# Fitting a minibinder to the PhnB protein

On the PhnB protein from Chitinophagaceae, the binder covers a surface where leucine, proline and methionine side chains lie beside strands bearing a valine and a tryptophan. Loops with polar and acidic residues border this largely nonpolar patch.

Target sequence: MKDELAFAVHLSFNGNCRQAFHYYQICFGGELTLQTLADTPLGVGMSKEMRRAVVWATLRNEYFNLVGSDLSDECNIVTGNSVSILIECSSFTERSRLINKLTGRNFCAMGNGNPLVNIVDIYRTSWLLSVHS

The binder is a 90-residue minibinder that meets this surface with its strands and a helix.

Starting sequence: SPDDELIDSTYMELEKSKDGSIIKGGLVEVVKRKDGKYAVVILAFTENLKTGEYTEARSPYFYDTRLEAKMVSRQITKLIQRLYRRFRNQ

Co-folded model of the target and the binder:
């Protein structure tokens, strides 16, 4: 019998994974765990910048299991337009709250009557927000 | 522990002295524990091939799922190898 199968969305960052995951924790709530190079014996002797690199981040809440990591400074991150994370909210009130947190705005009319709202956040992640009918 | 299951093991040679006698390296292992949790065991070592002297530092890190442990292991390996290549080229 193989181990429990898991599904998660992995997000890549170029040095700002910690900041992004703290932002997502503020938006969605949940348990945030961060593993850095500084926590390992292999990080001894490296610069503070390199030791702060996030090897693995997880955010677990009622909506999703989100994971992320920092790429090495060799990589450029290219964000396309074809992938979005779908969140089914329990109410229009909950969706409006998430929209406001993700955008940093107060749009009380935003999302009313719209079955599906697309938000691209400040870390360039695309979210699709629906309401459970 | 001797009852744990070894899932994965990755050896890394990170530095070698000019005459080849001193090796610094890393070993990253993924282990399934009896309690159902997973460990990524990270080891940094230095070995002197002429004298036989060997030192190490070892730390385990724990995860709830096999996927997490395997991905952390892979990410640590990739990141460390890239960083050590950069330092060697300076």
């Amino acid at each position: 019998m193989k181990d429990e199968l898991a599904f998660a969305v992995h997000l890549s960052f170029n040095g700002n994974c910690r900041q992004a995951f703290h932002y997502y924790q503020i938006c969605f709530g949940g348990e945030l765990t961060l593993q850095t190079l500084a926590d390992t014996p292999l990080g001894v002797g490296m610069s503070k910048e390199m030791r702060r690199a996030v090897v693995w981040a997880t955010l677990r809440n009622e909506y999703f299991n989100l994971v992320g990591s920092d790429l090495s400074d060799e990589c450029n991150i290219v964000t396309g337009n074809s992938v979005s994370i779908l969140i089914e909210c329990s109410s229009f009130t909950e969706r409006s709250r998430l929209i406001n947190k993700l955008t940093g705005r107060n749009f009380c009319a935003m999302g009313n009557g719209n079955p599906l709202v697309n938000i691209v956040d400040i870390y360039r992640t695309s979210w699709l927000l629906s309401v459970h009918s | 522990s001797p009852d744990d299951e070894l899932i994965d093991s990755t050896y890394m040679e990170l530095e070698k002295s000019k005459d080849g006698s001193i090796i610094k390296g890393g070993l990253v292992e993924v282990v399934k524990r009896k309690d159902g949790k997973y460990a990524v065991v990270i080891l940094a070592f230095t070995e002197n091939l002429k004298t036989g002297e060997y030192t190490e530092a070892r730390s385990p890190y724990f995860y709830d799922t096999r996927l997490e442990a395997k991905m952390v292991s892979r990410q640590i390996t990739k990141l460390i190898q890239r960083l050590y290549r950069r330092f060697r080229n300076q």

All structures and outcomes here are computed predictions, and none has been verified by measurement. Each candidate is built on the current lead, initially the starting design, and compared with it.

## Q75N

Q75N presumably makes the binder superior to the starting design at binding the target, and this candidate becomes the current lead. On the binder's helix, glutamine rests against target S69. The shorter asparagine instead touches target V55 and L71 and hydrogen-bonds to the V55 backbone, which probably explains the gain.

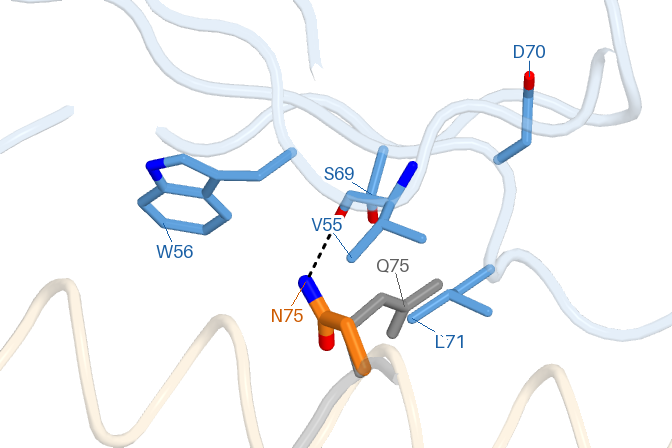
Q75N beside target V55, W56, S69 and L71, with the old side chain gray, the new one orange and target residues blue. Here and below, any dashes link polar atoms that lie close in one sampled model; the text counts only contacts that most of the models share.

## Y38W+A44L

With Y38W+A44L, the complex is expected to be less stable. Both positions lie in the binder's third strand. Tryptophan loses the tyrosine's marginal contact with target E4, while leucine keeps the alanine's contact with target L42 but loses P41. This pair alone cannot show which mutation is responsible.

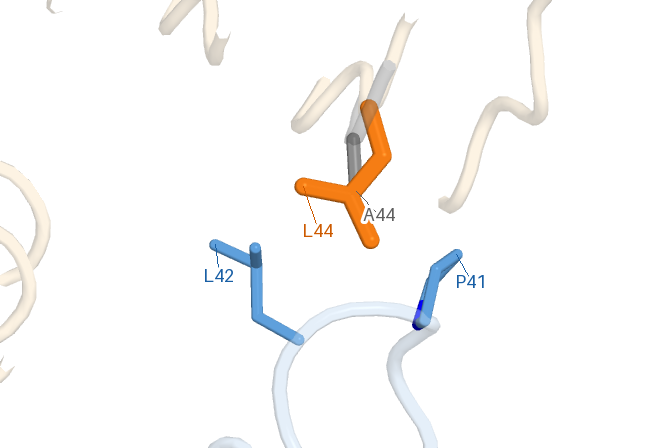
A44L beside target P41 and L42.

## A44I

A44I yields a predicted looser binder. Isoleucine also keeps target L42 and loses P41; the binder shifts, and its I42 parts from target T40 and P41. Together with the leucine variant, this suggests that position 44 has room only for a small side chain.

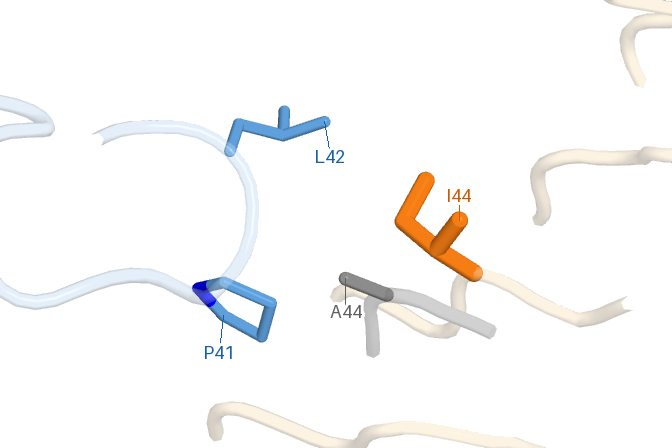
A44I beside target P41 and L42.

## G26I

For binding the target, G26I presumably leaves the candidate inferior to the current lead. In the second strand, glycine only grazes target L42. Isoleucine presses against it, but binder A44 loses its own contact there, so the added bulk may displace an existing fit.

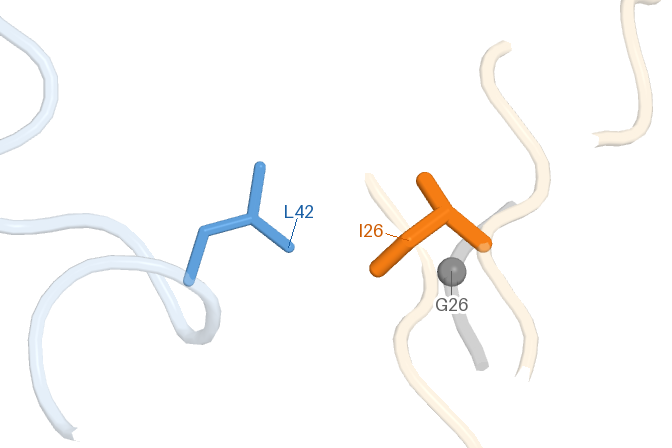
G26I beside target L42.

## A57M

If the binder acquires A57M, the modelled complex is about as stable as before. Alanine in the fourth strand just brushes target P41, whereas methionine lies against P41 and V44. The extra contact brings no evident benefit, and the lead keeps alanine.

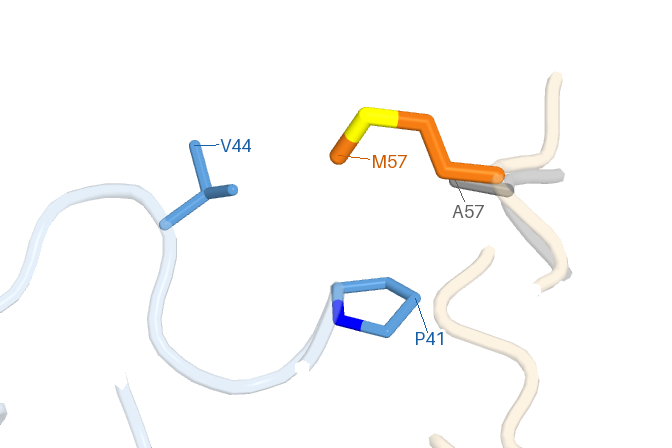
A57M beside target P41 and V44.

## Y38F

Y38F yields a binder predicted to match the current lead, and is not kept. Removing the hydroxyl from this strand residue ends a glancing contact with target E4, which apparently contributes little.

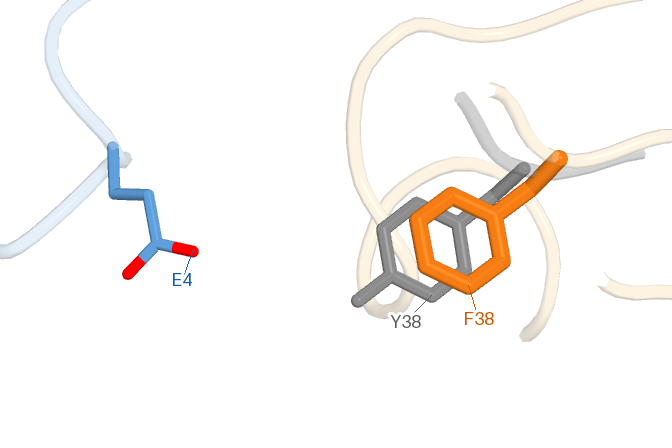
Y38F near target E4.

## L49K

L49K presumably leaves binding on par with the current lead. Neither leucine nor lysine in this binder loop makes lasting contact with the target, so the new charge probably goes unfelt. Leucine stays.

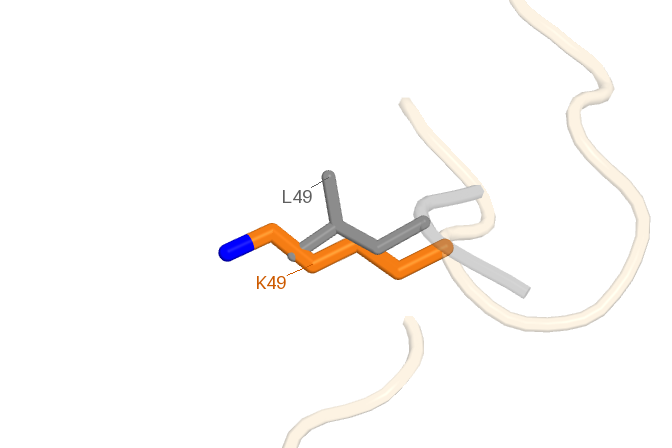
L49K, with no target residue close enough to draw.

## I42R

With I42R, the complex is predicted to be less stable. Like isoleucine, arginine in the third strand touches target T40, P41 and L42, and it adds a hydrogen bond to the target's D39 backbone. That bond may not repay the cost of taking a charged group out of water.

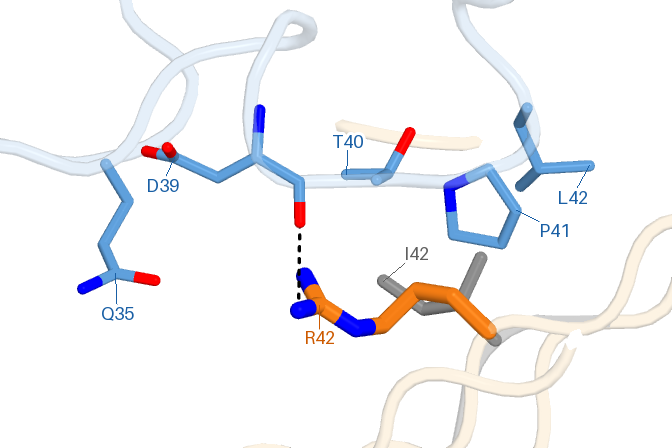
I42R beside target D39, T40, P41 and L42.

## T65Y+N75Y

T65Y+N75Y is expected to yield a looser binder. Binder loop position 65 trades target E4 and L5 for A6. Tyrosine at 75 reaches target H10 and W56 and retains L71, but gives up the hydrogen bond to V55. That loss is a plausible cause, though the two mutations are not separated.

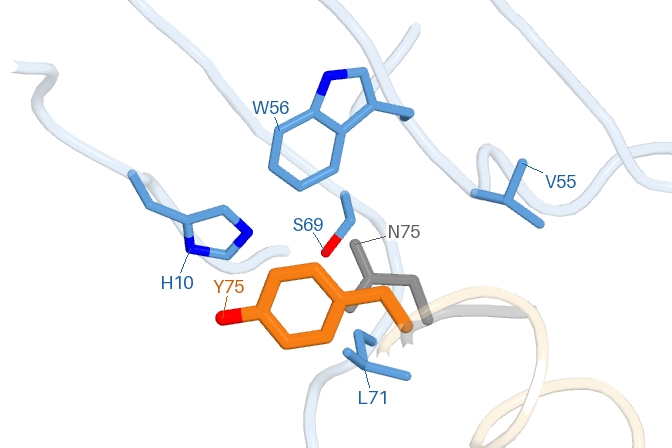
N75Y beside target H10, V55, W56 and L71.

## I42F

In binding the target, I42F presumably keeps the candidate level with the current lead. Phenylalanine covers the same target residues as isoleucine, T40, P41 and L42, suggesting that this site accepts nonpolar bulk more readily than charge. The lead is unchanged.

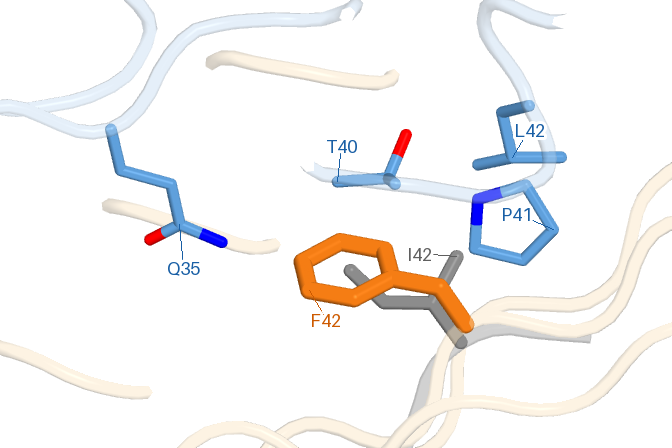
I42F beside target T40, P41 and L42.

## I80T

Once the binder acquires I80T, the modelled complex is more stable, and the mutation joins Q75N in the current lead. Isoleucine on the helix sits against target L37 and L42; the smaller, more polar threonine only skims these and M46. Binder M12 now reaches target L42. Relief of crowding is possible, but the contacts do not clearly explain the gain.

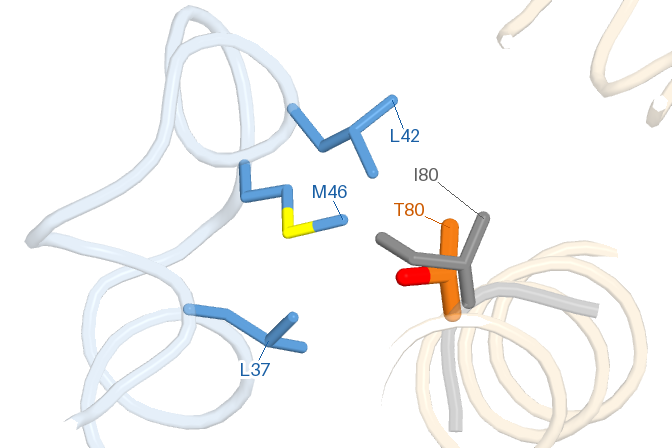
I80T beside target L37, L42 and M46.

## L83Y

L83Y yields about the same predicted affinity and is not carried forward. Leucine on the helix touches target M50, and tyrosine adds M46. However, binder Y84 and F87 lose their contacts with these methionines, so gains and losses may cancel.

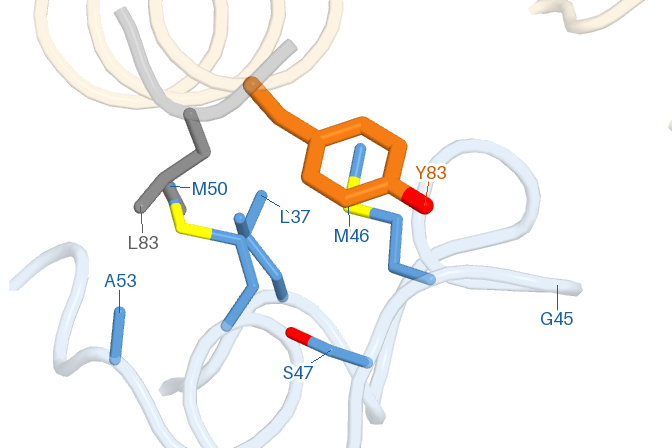
L83Y beside target M46, S47 and M50.

## E68F+N75F

E68F+N75F presumably makes binding poorer than in the current lead. At helix position 68, phenylalanine keeps target W56 and adds A8, N65 and V67, but forfeits a salt bridge to target R60. At 75, the ring meets target H10, W56, S69 and L71 without bonding to V55. Broader packing apparently fails to replace the polar pairings, although neither mutation can be blamed alone.

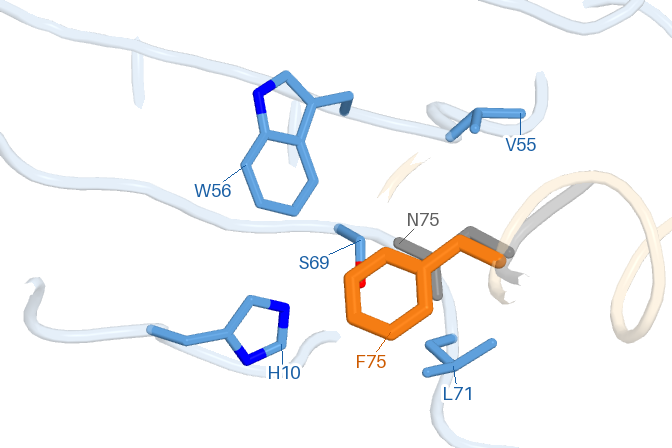
N75F beside target H10, V55, W56, S69 and L71.

## Y63L

With Y63L, the computed complex is less stable. Tyrosine in the fourth strand hydrogen-bonds to target Q35, while leucine finds no steady partner. Binder Y61 also loses its bond to the target's D39 backbone, so this edge of the interface probably loosens.

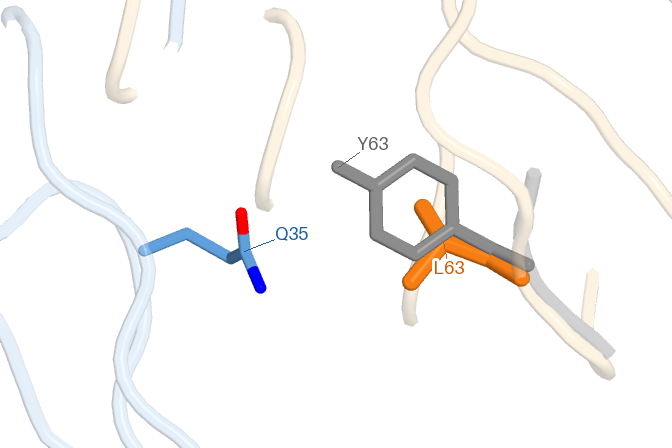
Y63L near target Q35.

## I42V+N75Y

I42V+N75Y yields a binder modelled as looser. Valine preserves the isoleucine's contacts with target T40, P41 and L42. Tyrosine spreads over target H10, V55, W56, S69 and L71 but lacks the asparagine's backbone hydrogen bond, making it the likelier, though unproven, cause.

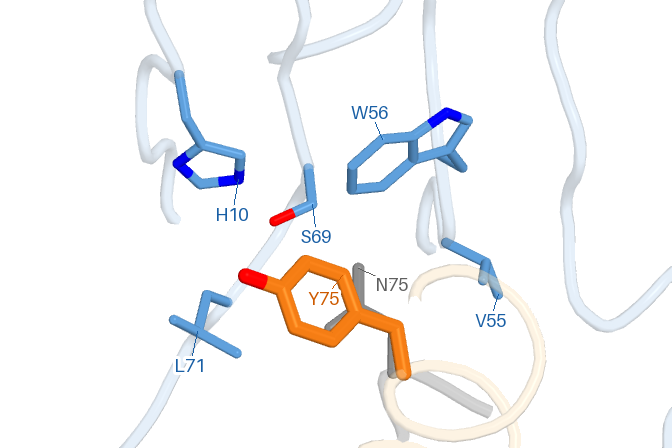
N75Y among target H10, V55, W56, S69 and L71.

## Y61L+L83E

Y61L+L83E presumably gives binding superior to that of the current lead, and both mutations are carried forward. At strand position 61, leucine gives up the hydrogen bond to target D39 and only brushes Q35 and T40. At 83, glutamate keeps target M50, adds M46 and hydrogen-bonds to both the backbone and side chain of target S47. Its nonpolar stem and polar tip seem suited to this border, but the gain belongs to the pair.

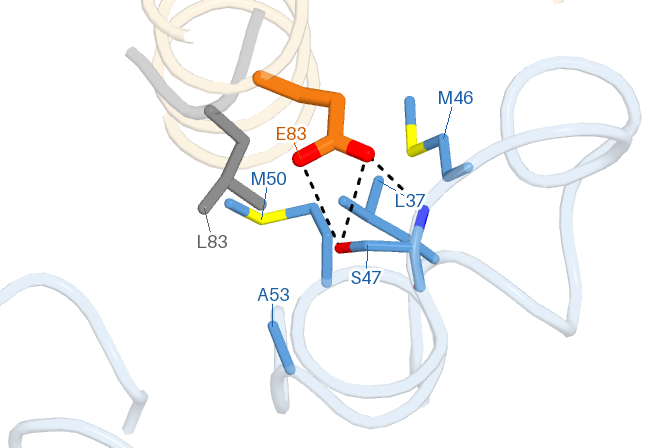
L83E beside target M46, S47 and M50.

## K78R

With K78R, the complex is expected to be about as stable as before. Lysine on the helix hardly reaches target L71, whereas arginine forms a salt bridge with target D73. Competition from water may limit that bridge's value, and the lead keeps lysine.

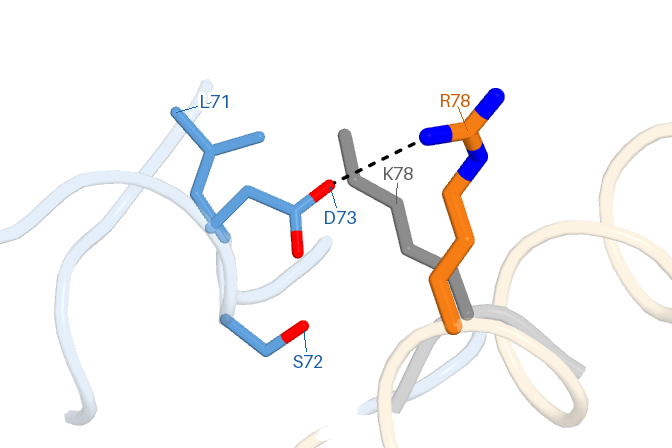
K78R beside target L71, S72 and D73.

## N75L

N75L yields a predicted looser binder and is set aside. Leucine touches target V55, W56 and L71, but its side chain cannot hydrogen-bond to the V55 backbone. Because leucine and asparagine are similar in shape, this single mutation is the clearest indication that the amide matters.

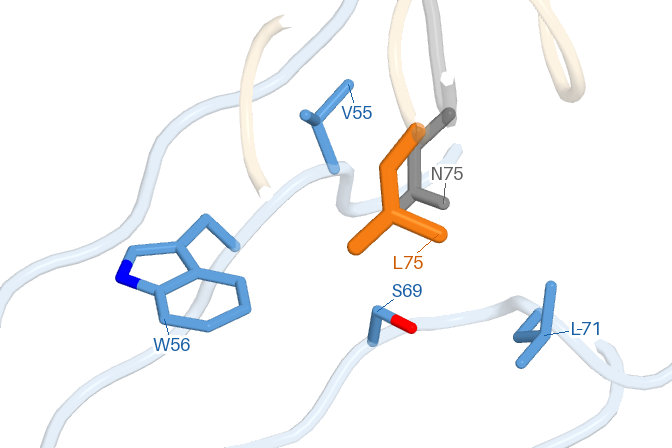
N75L beside target V55, W56 and L71.

## Q75N+I80T+Y61L+L83E

The best design overall carries Q75N+I80T+Y61L+L83E. It is predicted to bind far better than the starting design, and its interface is modelled with confidence.

Final sequence: SPDDELIDSTYMELEKSKDGSIIKGGLVEVVKRKDGKYAVVILAFTENLKTGEYTEARSPLFYDTRLEAKMVSRNITKLTQREYRRFRNQ

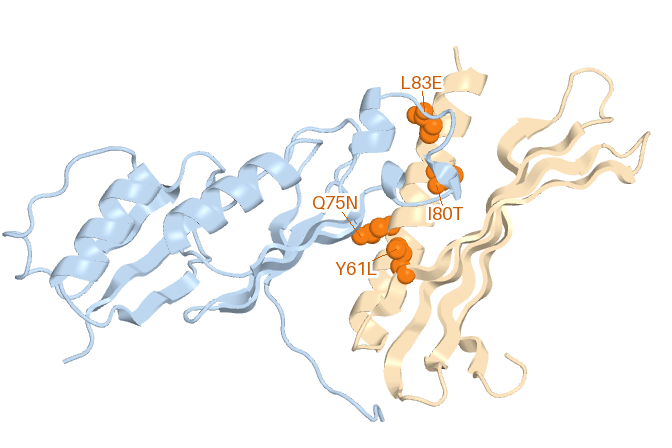
The final complex, with the target pale blue, the binder pale orange and side chains that differ from the start as orange spheres.

## What this target wants from a binder

The predictions favor close nonpolar packing with well-placed hydrogen bonds. On the binder's strands, isoleucine or phenylalanine at 42 and a small alanine at 44 cover target P41 and L42. On its helix, M71, V72, I76 and L79 together cover target W56, V55, L37 and M50, while threonine is preferred to isoleucine at 80.

Among the binder's polar residues, the predictions favor asparagine at 75 for the target's V55 backbone and, alongside L61, glutamate at 83 for target S47. Tyrosine is preferred to leucine at 63, although its bond to target Q35 is absent from the final model.

They disfavor bulk at binder positions 26 and 44, arginine at 42, and leucine or aromatic rings at 75. Added contact alone, as at 57 and 78, brings no predicted gain in binding.